Client: The target is a bacterial deoxyribose-phosphate aldolase.

Its sequence is: MNKQQIAQLIDISAVRADSTWSEIEQIIEASKKYPFICIFTMPSMIEKYVDAVKSLPQTGLGGIVGFPSGGDTTTMKVAQAKELVATGCDEVDMVMNIGKLKSGFYDEVKSDILAVKEAVAPLPLKVIMEVCLLSDEEIGKASVIIRDCGVAYLKTGTGWAGATTMHHIDLIKQAVGDTIPLKVAGGVRDLNTLLEMKAKGVSRFGIGYKSAIKIMEECE

The starting minibinder is: GDALAELIEAAFERALEEVEASDVSDREKRRRFNVIRLLSVFFKQLKLLLHRWNATRADIEQNEATEEELAQIRREVERAREYYARKIAEAEQ

In silico complex, binder last:
């Protein structure tokens, strides 16, 4: 894979609670040099830079819904999703209701996802299960629920609860195989890790901006 | 397998290079970049829908539920086409 192809696997992000405008400026400058597929920041910052992203022909604008907890009401997730679409997002990531999944309220987890999917349609939706907060059995169950919603990606984590491991990826692949694209977030800090996860069938990576730039520098 | 997708992505790269190298105004460059970007985003979305289509077909049990899943994917393709046609028309204004 060449450098441009690797950059097109990376959603570059600044999604910590304390992420600053200076970090977003660095992301936009880096995105002029490396064609990252999408930029993700906390939603309240998007209005300051949405026009700058439109000048990046190979880079989309991402939005996050119910992030990082997944515990917001469905009504509020839908309102947030519609606001992100109106702001000009090209892709949307949401956090599933983790507590309801662990409580066995599976139909409610599914209806929450489907409501947000409709709110962002026709934009692709990625659904975060937060593997670091789930048991092995719960990862399998969540994977099937997410796949059955017909969303664009199953996503492992927010980065807030820990690193995605190869074991997490194996469990997801055991449950759903290649029937839904997989995005990994959390703990992807170098090119070798990215390439190992890609070899396991991961097709998208959510990476904090410092690590994303470091990975691109390692490509040459 | 992915030879056509690679050709299409290379064509987008060449189109971007041609716009950057052109002697049109900065305003016209931005307008052309935006149209190319929207087409690239739509193509990426079509690749995701095609992946879901292929996965759905591989699971076929020759029953009505499977055909309804394919019908839903067809509707999502058309919904995306309508959306990006409108966005491109807006960008060309």

Where does it sit?

Consultant: Mainly on proline-rich loops with charged residues nearby, which it meets chiefly through its second helix. Everything said here about structures and binding comes from computational prediction, not measurement.

Client: What happens if the binder changes histidine 51 to threonine and arginine 79 to aspartate?

Consultant: That is predicted to weaken binding relative to the reference, meaning the best design so far. His51 loses its hydrogen bond to the target's Asp178 backbone and its packing against Pro181. Aspartate cannot replace Arg79's salt bridge to target Glu118. Either loss could matter.

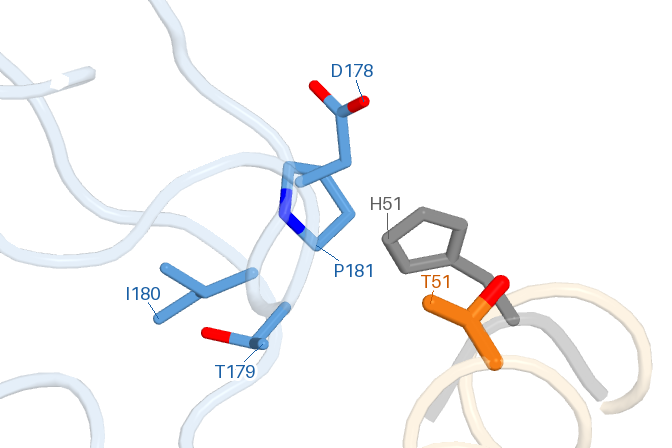
Histidine 51 to threonine near target Asp178 and Pro181, with the old side chain gray, the new one orange and target residues blue. These views use one predicted model apiece and draw its polar contacts as dashes; a bond that most other predictions lack is treated as absent in the text.

Client: And arginine 37 to lysine with tyrosine 84 to arginine?

Consultant: The predicted effect is strongly negative, and the binder cannot be placed reliably. Arg37 pairs with target Asp90 and hydrogen-bonds to the Thr59 backbone. Lysine keeps the charge but may not manage both interactions. Replacing Tyr84, which only grazes the target, could also contribute.

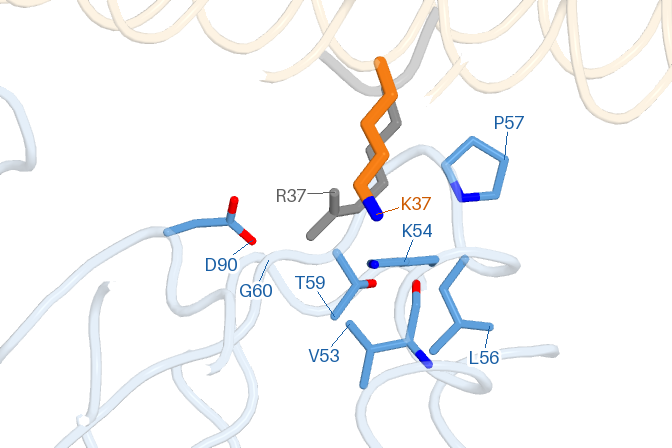
Arginine 37 to lysine, overlaid on the reference pose near target Pro57, Thr59 and Asp90.

Client: What about arginine 37 to tyrosine with arginine 79 to leucine?

Consultant: This variant is predicted to weaken binding. Tyr37 hydrogen-bonds to target Asp90, while Leu79 only brushes target Pro122. Both arginines' salt bridges disappear, which plausibly explains the decline.

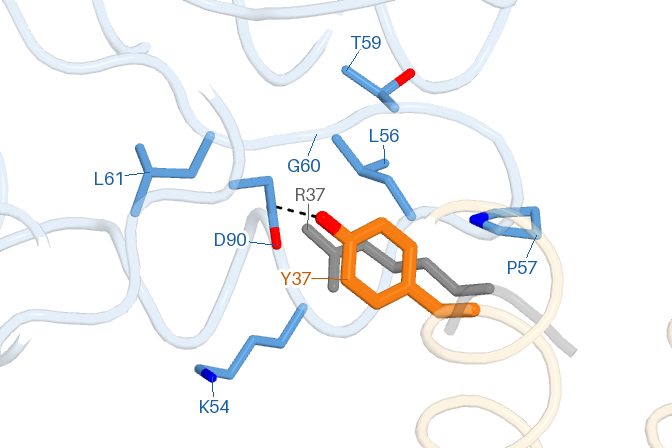
Arginine 37 to tyrosine beside target Thr59, Gly60 and Asp90.

Client: Aspartate 59 to leucine with glutamate 76 to arginine?

Consultant: Binding is predicted to weaken greatly, with no dependable placement. Binder Asp59 has no steady contact to lose, but Glu76 forms a salt bridge with target Lys117. Reversing that charge may turn attraction into repulsion, though neither substitution is isolated.

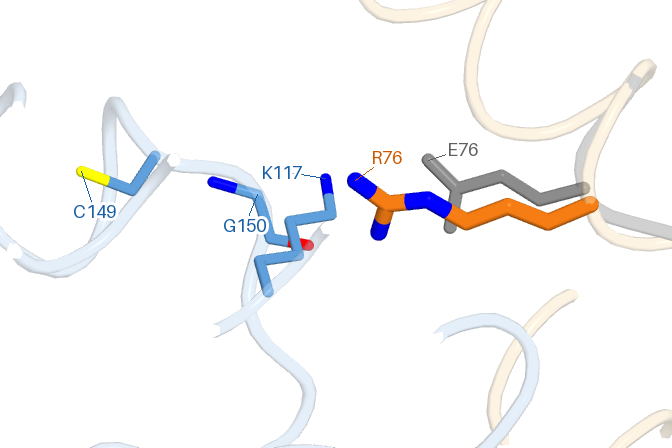
Glutamate 76 to arginine, overlaid on the reference pose near target Lys117.

Client: How does leucine 16 to isoleucine fare?

Consultant: It is predicted to strengthen binding greatly and becomes the reference. Both side chains rest against target Pro57 and Gln58 from the first helix. Elsewhere, binder Phe33 gains contact with target Ser55, and binder Asn34 forms a backbone hydrogen bond with target Lys54, while Arg37 loses its bond to target Thr59. Isoleucine branches closer to the backbone, which may let the helices settle differently.

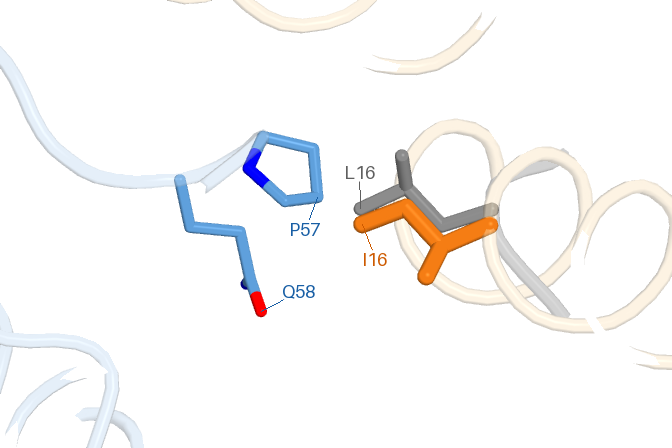
Leucine 16 to isoleucine against target Pro57 and Gln58.

Client: From there, arginine 52 to asparagine and tyrosine 83 to valine?

Consultant: The predicted effect is strongly negative, leaving the pose uncertain. In the reference, Arg52 hydrogen-bonds to the target's Gly150 backbone, and Tyr83 lies against target Pro122 and Leu123. The shorter replacements probably cannot reach as far.

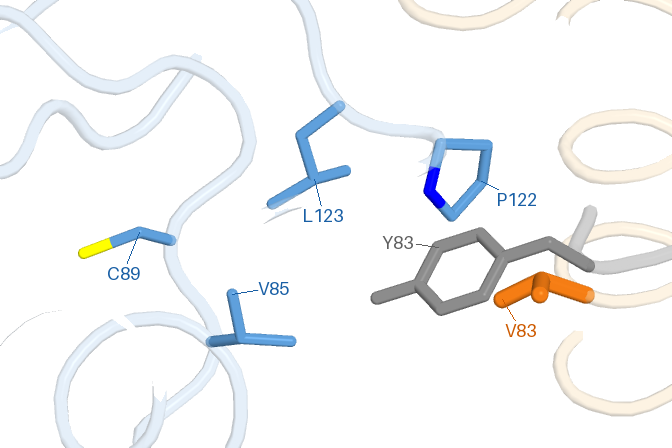
Tyrosine 83 to valine, overlaid on the reference pose near target Pro122 and Leu123.

Client: And lysine 44 to glutamate with tyrosine 83 to arginine?

Consultant: This too is predicted to weaken binding sharply, and no trustworthy pose emerges. Lys44 hydrogen-bonds to target Gln8 and the Gln58 backbone, a donor role glutamate cannot fill. Arg83 puts a charge where a ring covers a nonpolar patch. Either could be responsible.

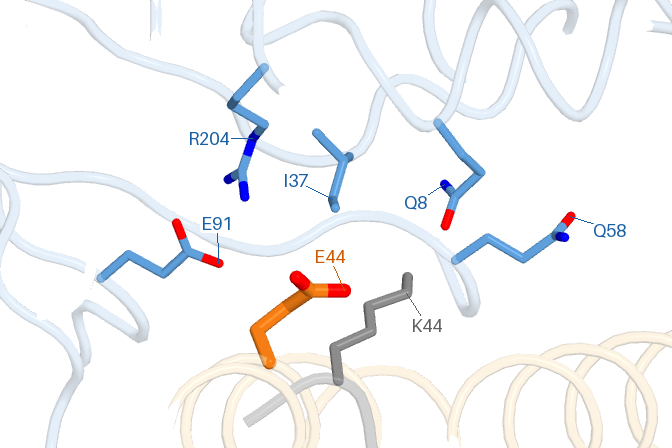
Lysine 44 to glutamate, overlaid on the reference pose near target Gln8, Ile37 and Gln58.

Client: What of arginine 27 to glutamate and glutamine 45 to alanine?

Consultant: The predicted effect is positive, and both carry forward. Ala45 gives up glutamine's hydrogen bond to the target's Pro122 backbone but still touches Pro124, while binder Arg79 and Ala80 gain packing against target Ala121 and Pro122, respectively. A small, helix-favoring residue may allow a closer fit. Position 27 has no steady contact either way, but could help indirectly.

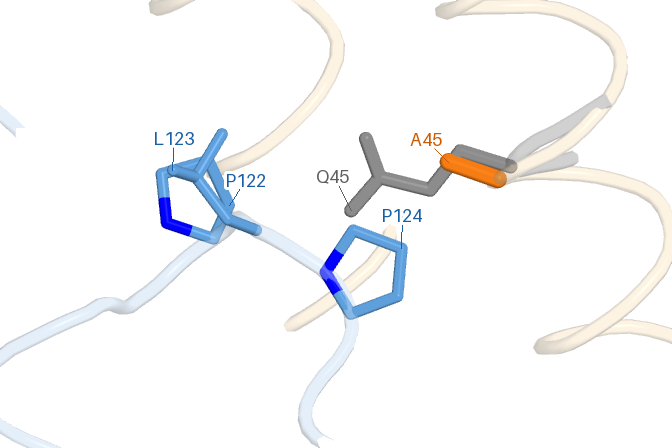
Glutamine 45 to alanine beside target Pro122, Leu123 and Pro124.

Client: Isoleucine 16 to valine with arginine 30 to glutamate?

Consultant: Predicted binding is about the same, so the reference stays. Val16 keeps target Pro57 but loses Gln58, and Glu30 only skims target Ser55, where arginine packs. New contact between binder Leu48 and target Ala152 may compensate.

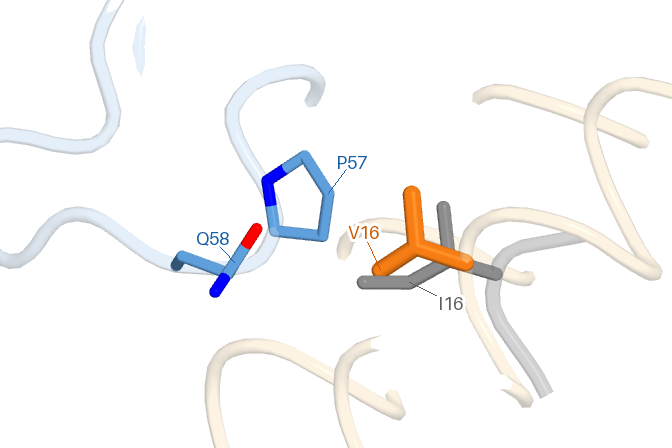
Isoleucine 16 to valine near target Pro57 and Gln58.

Client: What does lysine 44 to asparagine do alone?

Consultant: The predicted effect is neutral, and it is not kept. Asn44 loses lysine's hydrogen bonds and hardly reaches target Gln8 and Ile37. Those bonds therefore look dispensable, so the earlier decline more likely reflects Glu44's negative charge or the replacement of Tyr83.

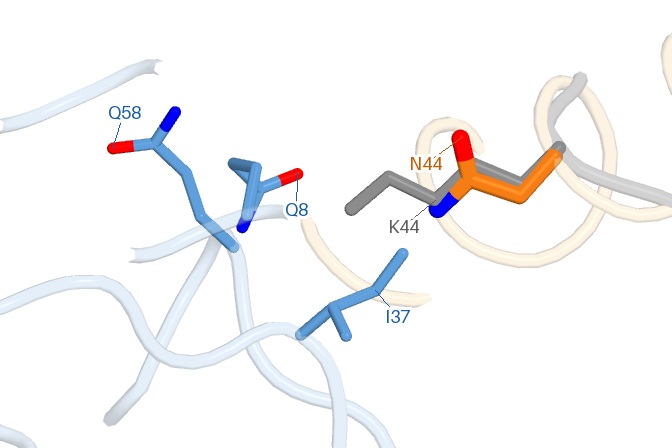
Lysine 44 to asparagine near target Gln8, Ile37 and Gln58.

Client: And leucine 39 to glutamine with aspartate 59 to arginine?

Consultant: This is predicted to strengthen binding and becomes the reference. Unlike aspartate, Arg59 reaches the target, forming a salt bridge with Asp148 and lying against Thr179 and the like-charged Arg147. That plausibly outweighs binder His51 losing its hydrogen bond. Position 39 stays off the interface, though its contribution is not separated.

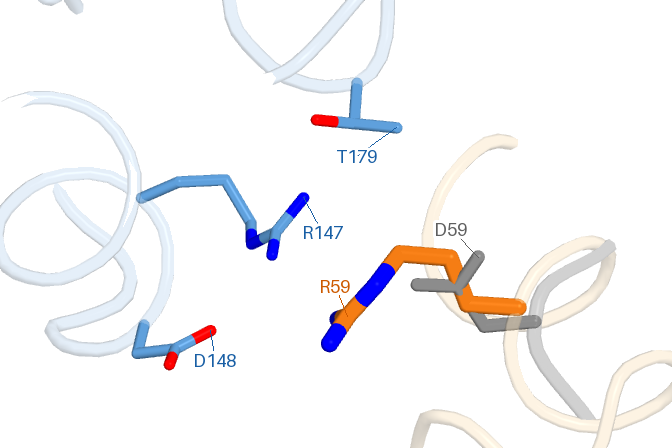
Aspartate 59 to arginine beside target Arg147, Asp148 and Thr179.

Client: How about glutamate 76 to tyrosine and tyrosine 84 to leucine?

Consultant: Binding is predicted to weaken greatly, with no reliable docking. Tyrosine cannot keep Glu76's salt bridge to target Lys117. Tyr84 scarcely meets the target but might support the binder's fold, so the cause remains open.

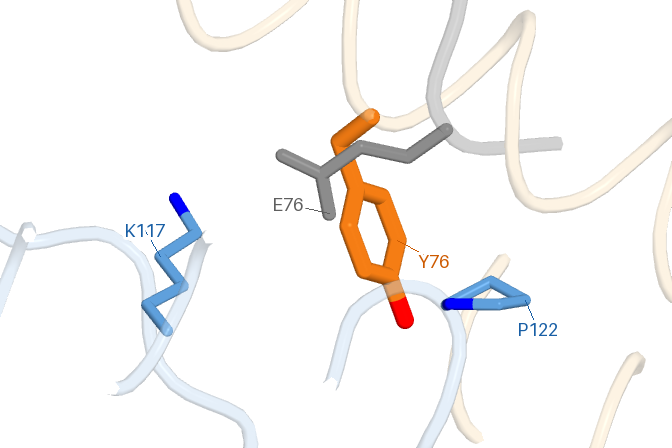
Glutamate 76 to tyrosine near target Lys117 and Pro122.

Client: Glutamate 13 to leucine with asparagine 34 to histidine?

Consultant: Little change is predicted, and the reference stands. Leu13 touches target Gln4, whereas glutamate grazes Gln58. His34 keeps the hydrogen bond to target Lys54, understandably, since it runs between backbones.

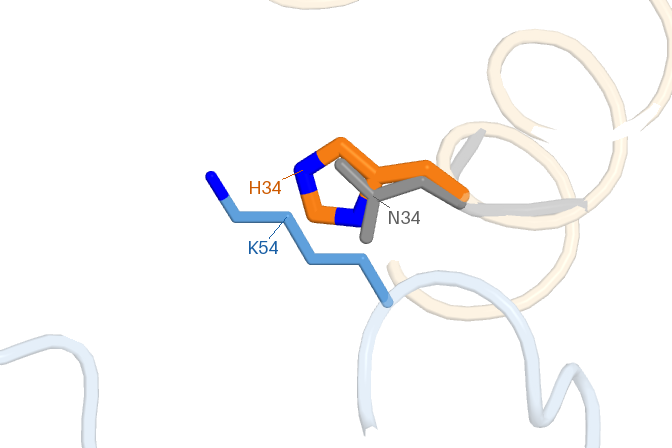
Asparagine 34 to histidine beside target Lys54.

Client: And asparagine 34 to tryptophan with arginine 37 to isoleucine?

Consultant: The predicted effect is strongly negative, and the binder shifts. Trp34 lies against target Thr59 and Gly60 instead of Lys54. Binder Ile37 meets target Gln58, with no salt bridge to Asp90, and binder Ile16 loses its contacts. Added bulk and lost charge may both displace the helix.

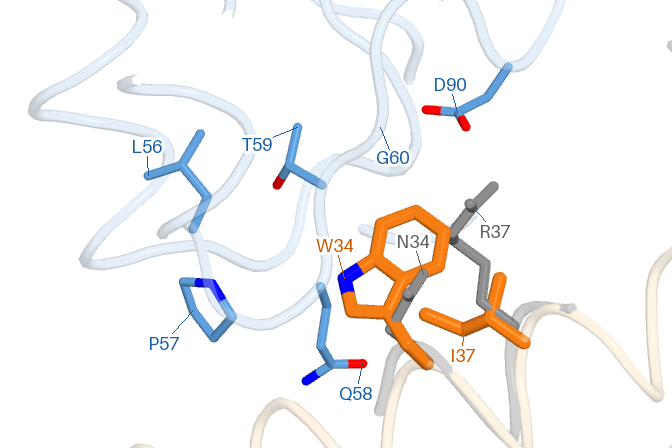
Asparagine 34 to tryptophan and arginine 37 to isoleucine near target Gln58, Thr59 and Asp90, with the old binder overlaid on the new pose.

Client: What about glutamate 13 to leucine with serine 40 to threonine?

Consultant: Predicted binding is essentially unchanged, so neither is kept. Position 13 skims target Gln58 either way. Thr40 hydrogen-bonds to the backbone of target Pro57, which serine only brushes, but that brings no evident net benefit.

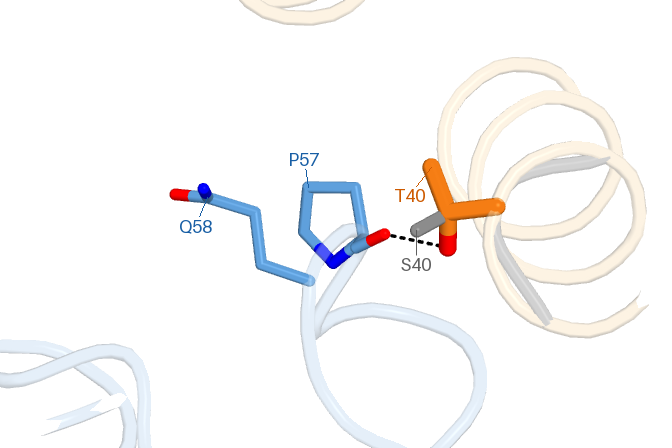
Serine 40 to threonine near target Pro57 and Gln58.

Client: Valine 41 to leucine with lysine 44 to asparagine?

Consultant: The predicted effect is again neutral, leaving the reference in place. Leu41 rests on target Asp90 as valine does. Asn44 once more gives up lysine's hydrogen bonds, while binder His51 regains its bond to target Asp178.

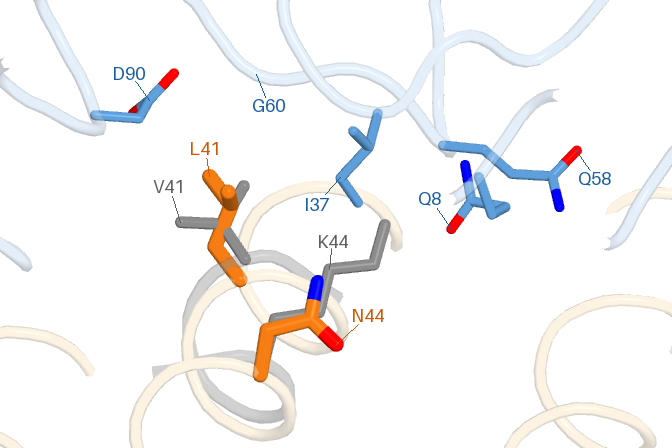
Valine 41 to leucine and lysine 44 to asparagine near target Gln8, Ile37 and Asp90.

Client: And arginine 30 to lysine with phenylalanine 33 to tyrosine?

Consultant: No clear change in binding is predicted, and neither carries forward. Lys30 keeps contact with target Lys54 and adds a salt bridge to Asp51, perhaps too exposed to water to matter. Tyr33 covers target Ser55 and Pro57 just as phenylalanine does.

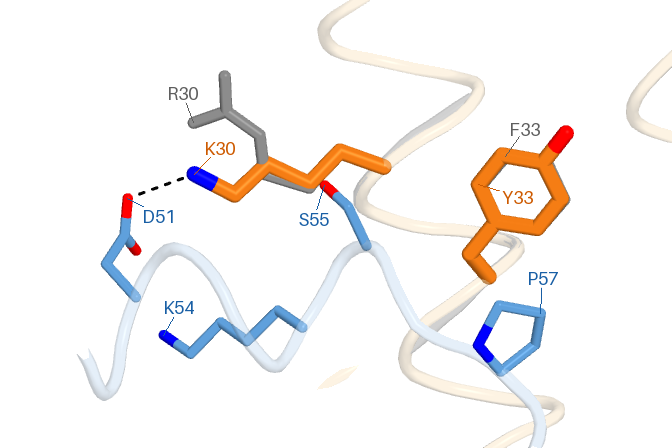
Arginine 30 to lysine and phenylalanine 33 to tyrosine near target Asp51, Lys54, Ser55 and Pro57.

Client: Which design comes out best overall?

Consultant: The one combining leucine 16 to isoleucine, arginine 27 to glutamate, leucine 39 to glutamine, glutamine 45 to alanine and aspartate 59 to arginine. It is predicted to bind far more strongly than the start, with a confidently modelled interface.

Its sequence is: GDALAELIEAAFERAIEEVEASDVSDEEKRRRFNVIRLQSVFFKALKLLLHRWNATRARIEQNEATEEELAQIRREVERAREYYARKIAEAEQ

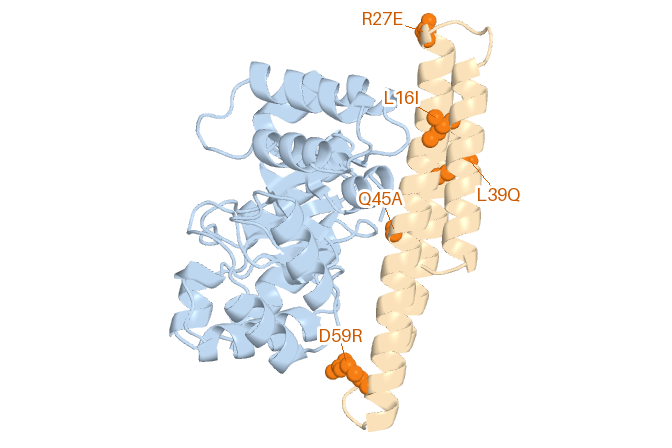
The final complex, with the target pale blue, the binder pale orange and side chains differing from the start as orange spheres.

Client: So what does this target want from a binder?

Consultant: The predictions favor isoleucine at binder position 16 against target Pro57 and Gln58, the only gain traced to a single substitution. They also favor complementary charges: binder Arg37, Arg59, Glu76 and Arg79 facing target Asp90, Asp148, Lys117 and Glu118, respectively. Along the target's Pro122 to Pro124 loop, they favor a small residue at binder position 45 and an aromatic ring at 83. These charge and size preferences come from paired substitutions, so each is less certain.

Binder positions 13, 30, 33, 40 and 41 tolerate the replacements tried, as position 34 does histidine and 44 does asparagine, and an extra polar contact does not guarantee a predicted gain. The predictions argue against removing or reversing the charges at 37, 76 and 79, and even lysine is a doubtful stand-in for Arg37. They also suggest caution about shortening Arg52, replacing Tyr83 or Tyr84, and placing tryptophan at 34 or glutamate at 44.